Researcher: The target is a Cupin 2 conserved barrel domain protein from Eubacteriales: MSIDKWTKVNNELIGENADMFIISSENITVSKFEFRETIDLSTHSHKNEQTTIVVEGEMTIKFGTIEKKMSAGDACIIPANVPHCAKISKVPFKSYDIFHPIREDFTNKIGK

The starting antibody Fv, numbered sequentially along each chain, is: VH: QVQLVQSGAEVKKPGASVKLSCKASGYKLRRYPMNWVRQAPGQGLEWIGRIDLFFGITSYAQKFQGRATLTADESTSTAYMELSSLRSEDTAVYFCARLLPSLKSDYLDYWGQGTLVTVSS VL: DIQMTQSPSSLSASVGDRVTITCRASQSVVDFLNWYQQKPGKAPKLLIYAADKLQSGVPSRFSGSGSGTDFTLTISSLQPEDFATYYCQQSYILPYTFGQGTKVEIK

Here is the predicted structure of the unmutated complex.
Amino acid sequence: MSIDKWTKVNNELIGENADMFIISSENITVSKFEFRETIDLSTHSHKNEQTTIVVEGEMTIKFGTIEKKMSAGDACIIPANVPHCAKISKVPFKSYDIFHPIREDFTNKIGK
Amino acid sequence: QVQLVQSGAEVKKPGASVKLSCKASGYKLRRYPMNWVRQAPGQGLEWIGRIDLFFGITSYAQKFQGRATLTADESTSTAYMELSSLRSEDTAVYFCARLLPSLKSDYLDYWGQGTLVTVSS
Amino acid sequence: DIQMTQSPSSLSASVGDRVTITCRASQSVVDFLNWYQQKPGKAPKLLIYAADKLQSGVPSRFSGSGSGTDFTLTISSLQPEDFATYYCQQSYILPYTFGQGTKVEIK
């Protein structure tokens, strides 16, 4: 796994209107998401604490009692194991997600 | 108009596998996760798993992990559920159901008619 | 897994009665709680989502309330077509889980 180059996730995991790239070390995974169409993302959770930083477009994220509309420059931190869902409402949409510990489910899918 | 049409009833022996289909019309499969829910005779509803084609992610209830496999073919707009190592307690009606993701709640807004799978010796 | 417990497991009521069904989650599901109606031989039909939001095309005699762990489905004036089994379902944490169901019979 490269620590200094973005690796594109296999297109079978992401549809034609979105792209996902990852970079990972032993302790942190960073995902770069680029969406070209709006979508509602279903509720999920993971053991990883997640920081989300929006670069372009708009997203509304809901977790716990928080519901926050986010645009360029906005960020939030989703604690480990907290269910969260989101709506991408303005495209093109770009964000970074930073995870600790690493997202082994993402890194295990690279190279396939 | 959204419609989910499921394959016909199956009769299987213990230890066999079954693969059920659910043909969707009126929307694109990758836009909404597809769920599978079963109901044994006289019993309640039990969630099996869901497939999210947008992210290529499948999720299963622990009880079905390793026995259930969810797949889909977007070109034919058809979702599939395969269940292996069948037992008599797997006798049930199996439903496919579309998930509508929402900031308000994820919910199953359209259901197929159900497919009866009977497992008997 | 989040266990969903409905009460009662069955009830009989007359046309025009107010019917109340409760659903308790083993941990908070916030407002990610849905109610379904199922008639014999049919697939479930969504009635209420997000605890209290009425699905399009569902009669206004159905209402939902609650948050966190305790939820209620109310039928304000029971009609003959409301004979069915009702299920709550949480959509907060996978696996999605359903209550065991409440069978409503018309006297």

Modeller: All the structures and outcomes here are computed predictions, with nothing measured in an assay.

Researcher: Heavy P101 rests against target D40 and S42, and light F32 against target K62 and C85. Would you expect heavy P101H with light F32Q to destabilise the complex?

Modeller: Yes, severely, according to the prediction. The variant cannot be placed reliably, so its contacts are unknown. Losing either the rigid proline or the aromatic ring could be responsible.

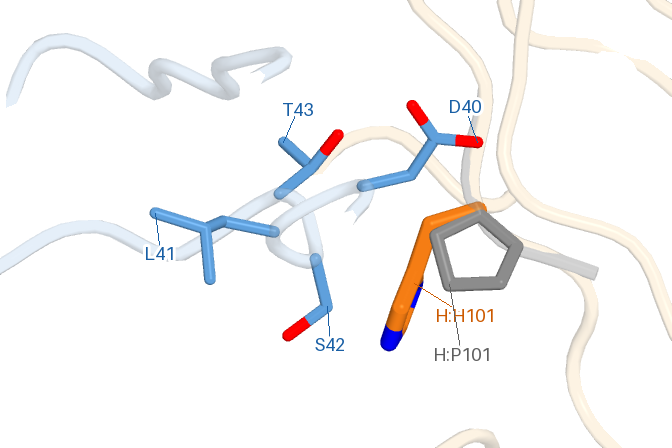
Heavy P101H near target D40, L41, S42 and T43, with the old side chain gray, the new one orange and target residues blue. Only one of the repeated predictions is pictured each time, with dashes for its possible hydrogen bonds; the description keeps to bonds found in a majority of the models.

Researcher: Light I93 lies against target P83. Is binding gained or reduced with light I93D?

Modeller: Neither; predicted binding is about the same, so the edit is set aside. Aspartate keeps that contact and hydrogen-bonds to target S45. Target T43 gains a bond to the light Y92 backbone but loses one to heavy D106, so the changes may cancel.

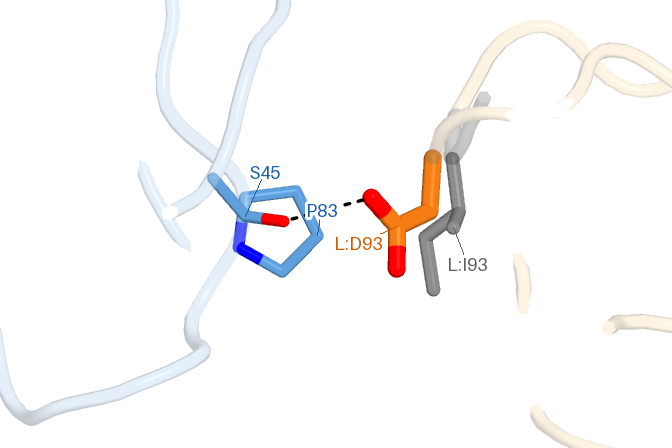
Light I93D beside target S45 and P83.

Researcher: Heavy K28 has no consistent contact, while heavy F55 touches target I14, F35 and L41. How do heavy K28R and F55L look for binding?

Modeller: Promising: predicted binding improves, and this becomes the parent sequence. Heavy R28 forms a salt bridge with target E37, heavy L55 retains target L41, and the heavy G56 backbone bonds to target K109, though light F32 leaves target K62. Arginine's reach or leucine's smaller bulk may help, but their effects cannot be separated.

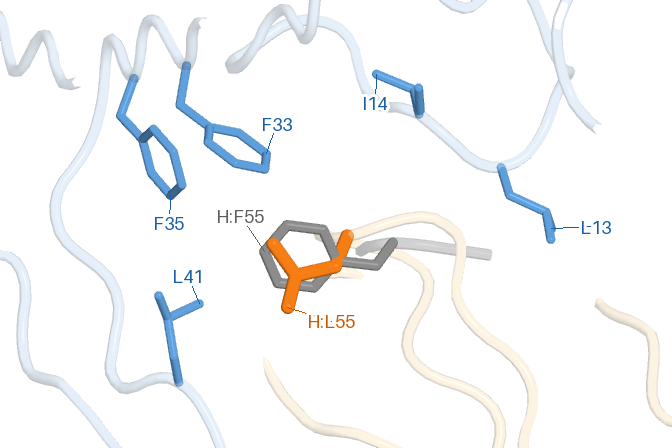
Heavy F55L among target L13, I14, F33, F35 and L41.

Researcher: Heavy L103 nestles among target T60, C85, A86 and K87, its backbone bonded to target K62. Heavy D106 touches target S42 and hydrogen-bonds to target T43. Would heavy L103K with D106Y destabilise the complex?

Modeller: Yes, a large loss is predicted, and no dependable arrangement emerges. Lysine may bury a charge where leucine fitted, and tyrosine may crowd a small polar site.

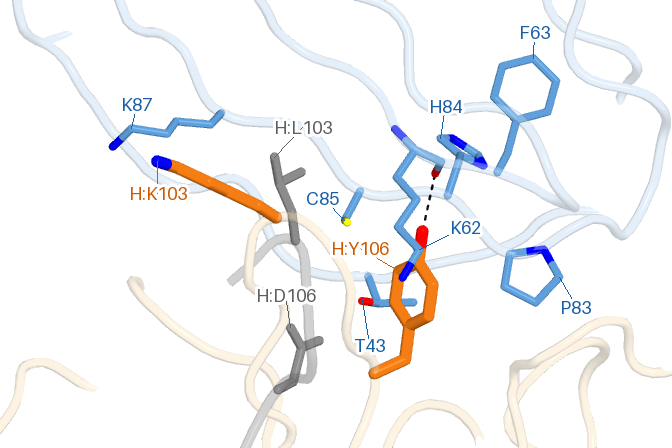
Heavy L103K and D106Y with target residues including T43, K62, C85 and K87.

Researcher: Heavy D52 only grazes target S42. Is binding gained or reduced with heavy D52E?

Modeller: Gained, in the prediction, so the edit joins the parent sequence. Glutamate hydrogen-bonds to target S42. Its extra methylene probably brings the same charged group within reach.

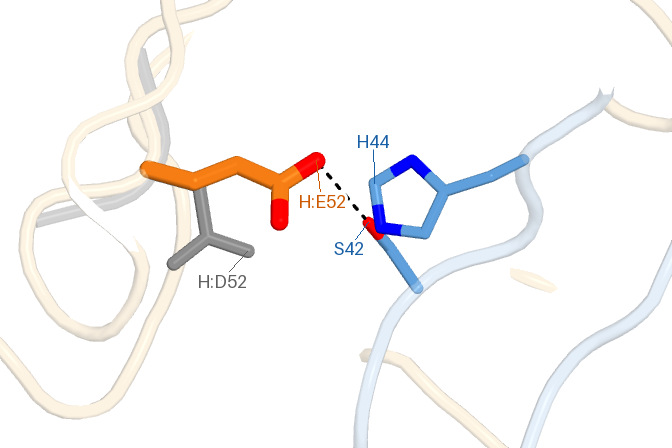
Heavy D52E near target S42 and H44.

Researcher: Heavy E52 now bonds to target S42, and the heavy G56 backbone to target K109. Heavy K104 skims target K62, and light Y92 leans on target P83. How do heavy E52T, G56I and K104D look with light Y92N?

Modeller: Poor; predicted binding deteriorates sharply, with no trustworthy structure to inspect. Threonine may fall short of target S42, isoleucine may strain a backbone suited to glycine, or the lost tyrosine may matter. No single edit can be blamed.

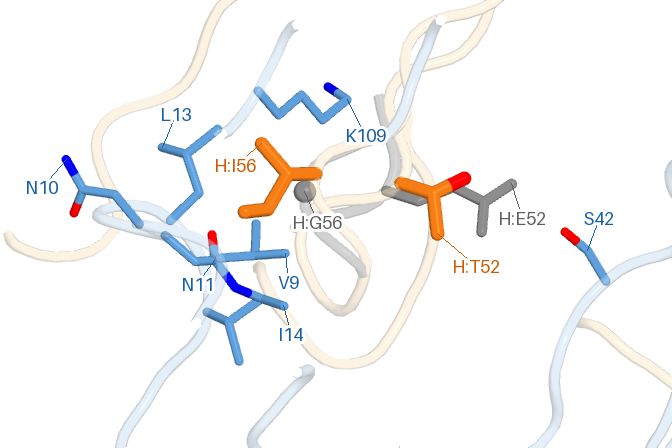
Heavy G56I and E52T with target residues including L13, I14, S42 and K109.

Researcher: Heavy R31 makes a salt bridge with target E37, bonds to the target T38 backbone and touches target I39. Heavy K104 still skims target K62. Would you expect heavy R31A with K104R to destabilise the complex?

Modeller: Yes, the complex is likely destabilised. Alanine keeps only a faint contact with target I39, while heavy R104 puts positive charge close to target K62. Both the lost bonds and repulsion could contribute.

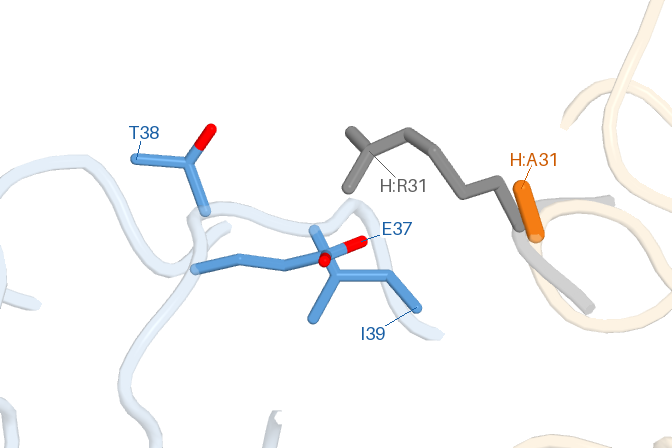
Heavy R31A beside target E37, T38 and I39.

Researcher: Heavy R30 rests on target N17, and heavy R31 holds target E37, T38 and I39. Is binding gained or reduced with heavy R30Y and R31K?

Modeller: A gain is predicted, and both enter the parent sequence. Tyrosine settles against target G15, while lysine preserves the salt bridge, backbone bond and packing. With heavy R28 and K31 already pairing with target E37, a ring may be more useful than another positive charge, though neither edit is tested alone.

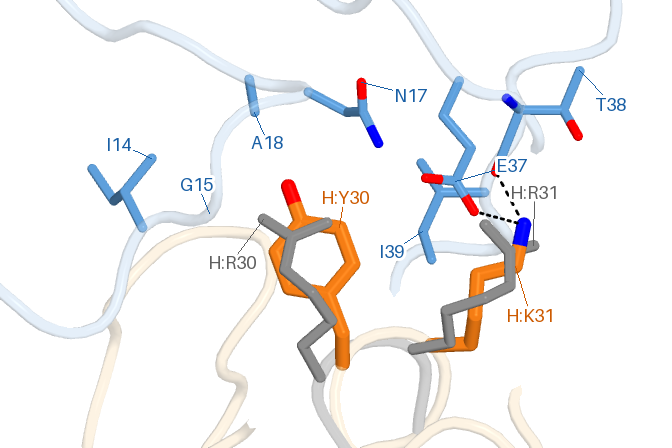
Heavy R30Y and R31K with target residues including G15, N17, E37, T38 and I39.

Researcher: Heavy L53 touches target L13, and heavy F54 sits against target A18, F35 and I39. How do heavy L53S and F54M look for binding?

Modeller: Poor; modelled binding deteriorates. Serine makes a backbone bond with target I14, and methionine keeps the ring's partners and adds target E37. Heavy Y30 and E52 gain hydrogen bonds, but heavy K31 loses its salt bridge and its contact with target I39. The gains apparently cannot repay those losses or replace the original hydrophobic side chains.

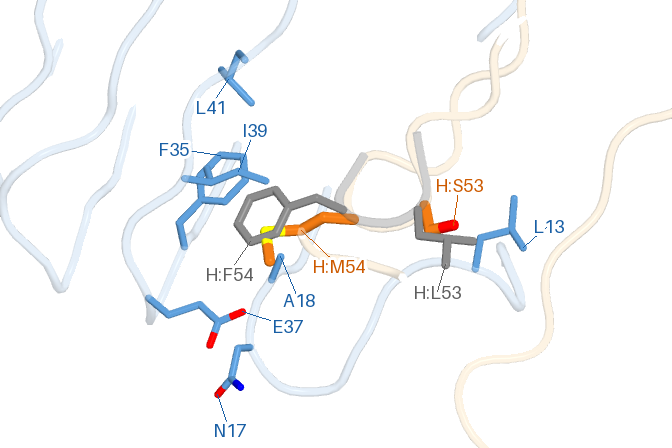
Heavy F54M and L53S with target residues including L13, A18, F35, E37 and I39.

Researcher: Light S91 just brushes target T43. Would light S91A destabilise the complex?

Modeller: No, computed stability stays about the same, and the parent sequence keeps serine. Alanine brushes the same residue, suggesting that the hydroxyl contributes little.

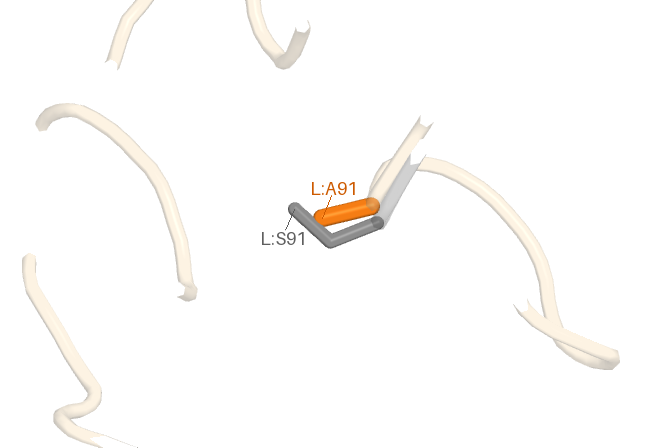
Light S91A, with no target residue close enough to draw.

Researcher: Heavy T58 has no lasting contact with the target. Is binding gained or reduced with heavy T58M?

Modeller: Neither; it is predicted to be essentially unchanged, so threonine stays. Methionine reaches target L13, and heavy E52 gains a bond to the target S42 backbone. The contacts don't explain why no benefit follows.

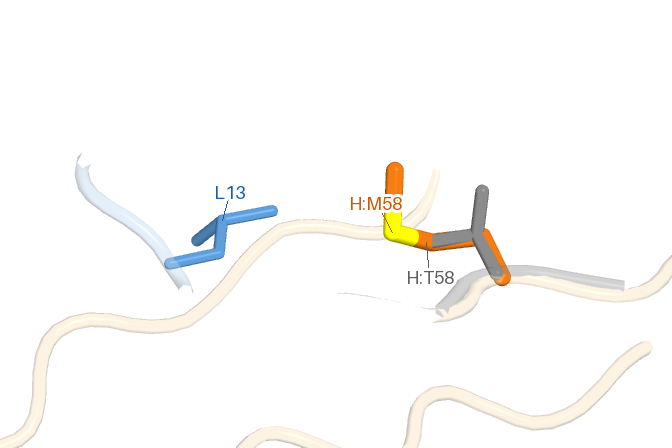
Heavy T58M beside target L13.

Researcher: Heavy Y30 touches target G15, heavy K31 engages target E37, T38 and I39, and heavy L55 lies against target F33, F35 and L41. Light S91 brushes target T43. How do heavy Y30R, K31R and L55P look with light S91A?

Modeller: Very poor; expected binding falls steeply. Both arginines form salt bridges with target E37, and heavy F54 gains target I14, but proline merely grazes target N11, I14 and M20. Losing leucine's hydrophobic packing is a plausible cause, although the variant also reverses a favourable pair of edits. Light S91A is neutral alone.

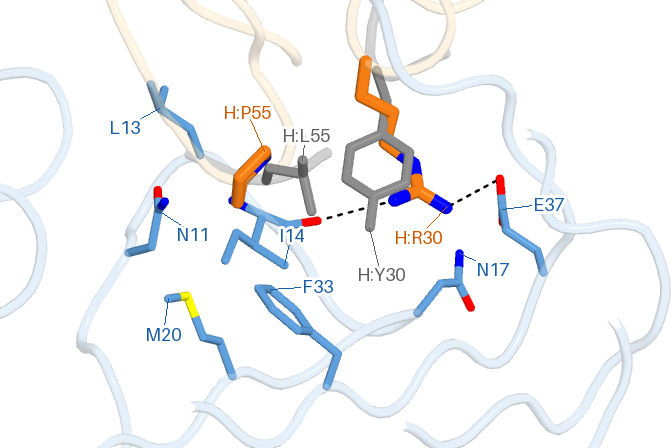
Heavy Y30R and L55P with target residues including N11, I14, N17, M20 and E37.

Researcher: Heavy K31 has those same partners, and heavy R50 hydrogen-bonds to target S42 and the target T43 backbone. Would heavy K31N with R50T destabilise the complex?

Modeller: Yes, it is predicted to be far less stable. Asparagine scarcely reaches target E37 and I39, threonine has no persistent contact, and heavy L55 loses target L41. Both replacements seem too short to maintain the polar bonds, and both remove a positive charge.

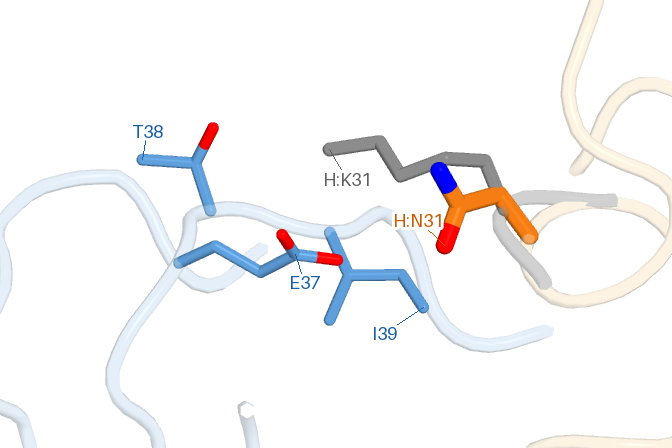
Heavy K31N near target E37, T38 and I39.

Researcher: Heavy L55 contacts target F33, F35 and L41, while heavy I57 skims target H44 and K109. Light S91 brushes target T43, and light L94 has no regular partner. Is binding gained or reduced with heavy L55F and I57T plus light S91A and L94P?

Modeller: Reduced, by prediction. Phenylalanine meets target F33, L41 and F106, with a backbone bond to target K109. Threonine grazes target D105, and both light residues graze target T43. Heavy Y30 trades target G15 for E37 and light F32 regains target K62, but heavy E52 loses its bond to target S42 and heavy K31 leaves target I39. The larger ring may shift its neighbours, though the cause isn't isolated.

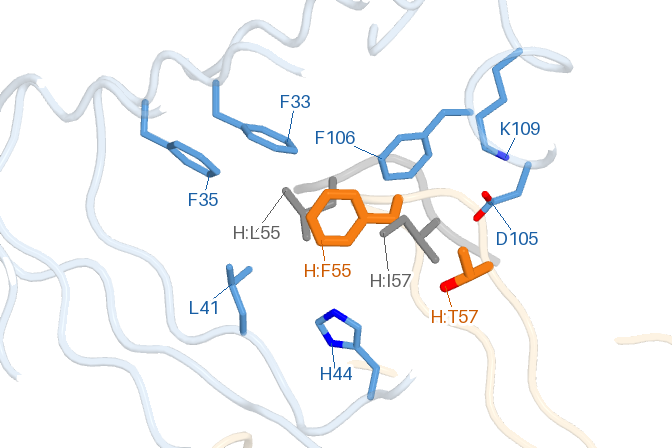
Heavy L55F and I57T with target residues including F33, L41, D105, F106 and K109.

Researcher: Heavy S102 makes marginal contact with target C85, and light Y92 leans on target P83. How does heavy S102Y with light Y92E look for binding?

Modeller: Poor; predicted binding deteriorates greatly, and the placement is too uncertain to give contacts. Tyrosine may overcrowd the heavy loop, while glutamate probably cannot replace a ring lying against proline.

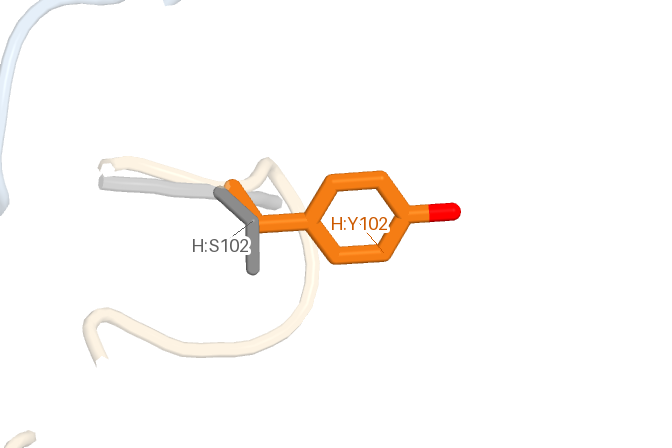
Heavy S102Y, with no target residue near enough to show.

Researcher: Heavy L53 touches target L13. Light S91 brushes target T43, light I93 rests on target P83, and light L94 lacks a steady partner. Would heavy L53R with light S91A, I93D and L94P destabilise the complex?

Modeller: No, the complex is predicted to be stabilised, and all four edits are kept. Heavy R53 bonds backbone to backbone with target G15. Light D93 keeps target P83 and bonds to target S45, and light P94 settles onto target T43, which light A91 still brushes. Target T43 again swaps a bond to heavy D106 for one to the light Y92 backbone. Heavy Y30 also gains target E37, and light F32 regains target K62.

Light S91A and I93D are each neutral alone, which points to heavy L53R, light L94P or a combined effect. Light L94P also appears in a losing variant, so it guarantees no gain.

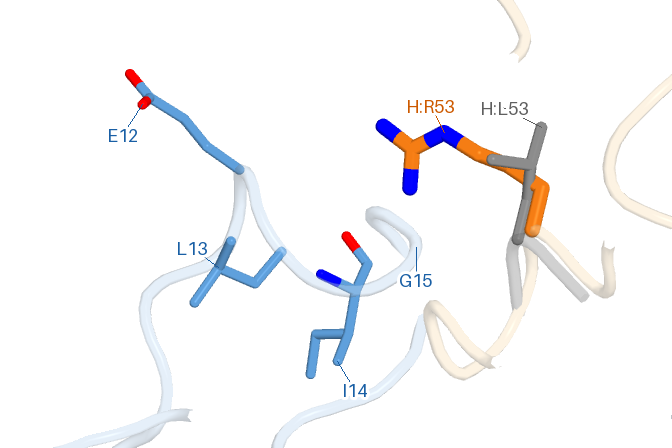
Heavy L53R beside target E12, L13, I14 and G15.

Researcher: Which design is best overall?

Modeller: That variant, which is predicted to bind far better than the start and has a confidently modelled interface. It carries heavy K28R, R30Y, R31K, D52E, L53R and F55L, with light S91A, I93D and L94P.

Its sequence is: VH: QVQLVQSGAEVKKPGASVKLSCKASGYRLYKYPMNWVRQAPGQGLEWIGRIERFLGITSYAQKFQGRATLTADESTSTAYMELSSLRSEDTAVYFCARLLPSLKSDYLDYWGQGTLVTVSS VL: DIQMTQSPSSLSASVGDRVTITCRASQSVVDFLNWYQQKPGKAPKLLIYAADKLQSGVPSRFSGSGSGTDFTLTISSLQPEDFATYYCQQAYDPPYTFGQGTKVEIK

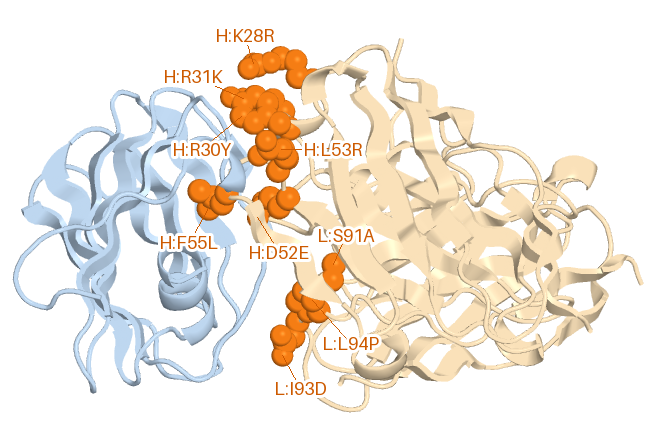
The whole final complex, with the target pale blue, the binder pale orange and side chains that differ from the start as orange spheres.

Researcher: What does this target want from a binder?

Modeller: The predictions favour long positive side chains at heavy 28 and 31 beside target E37, with tyrosine at heavy 30. Around target S42 and T43, they favour polar groups that reach their partners: heavy R50, D106 and E52, the only gain traced to a single edit. Hydrophobic packing comes from heavy F54 and L55 around target F35, heavy L103 near target C85, and light Y92 on target P83. Heavy P101, heavy G56 and light F32 also look worth keeping, though that evidence comes from combined edits. Light 91 and 93 and heavy 58 tolerate the replacements tried.

The predictions disfavour variants that shorten the polar anchors, put charge in place of heavy L103 or light Y92, introduce proline at heavy 55, or add bulky rings at heavy 101, 102 or 106.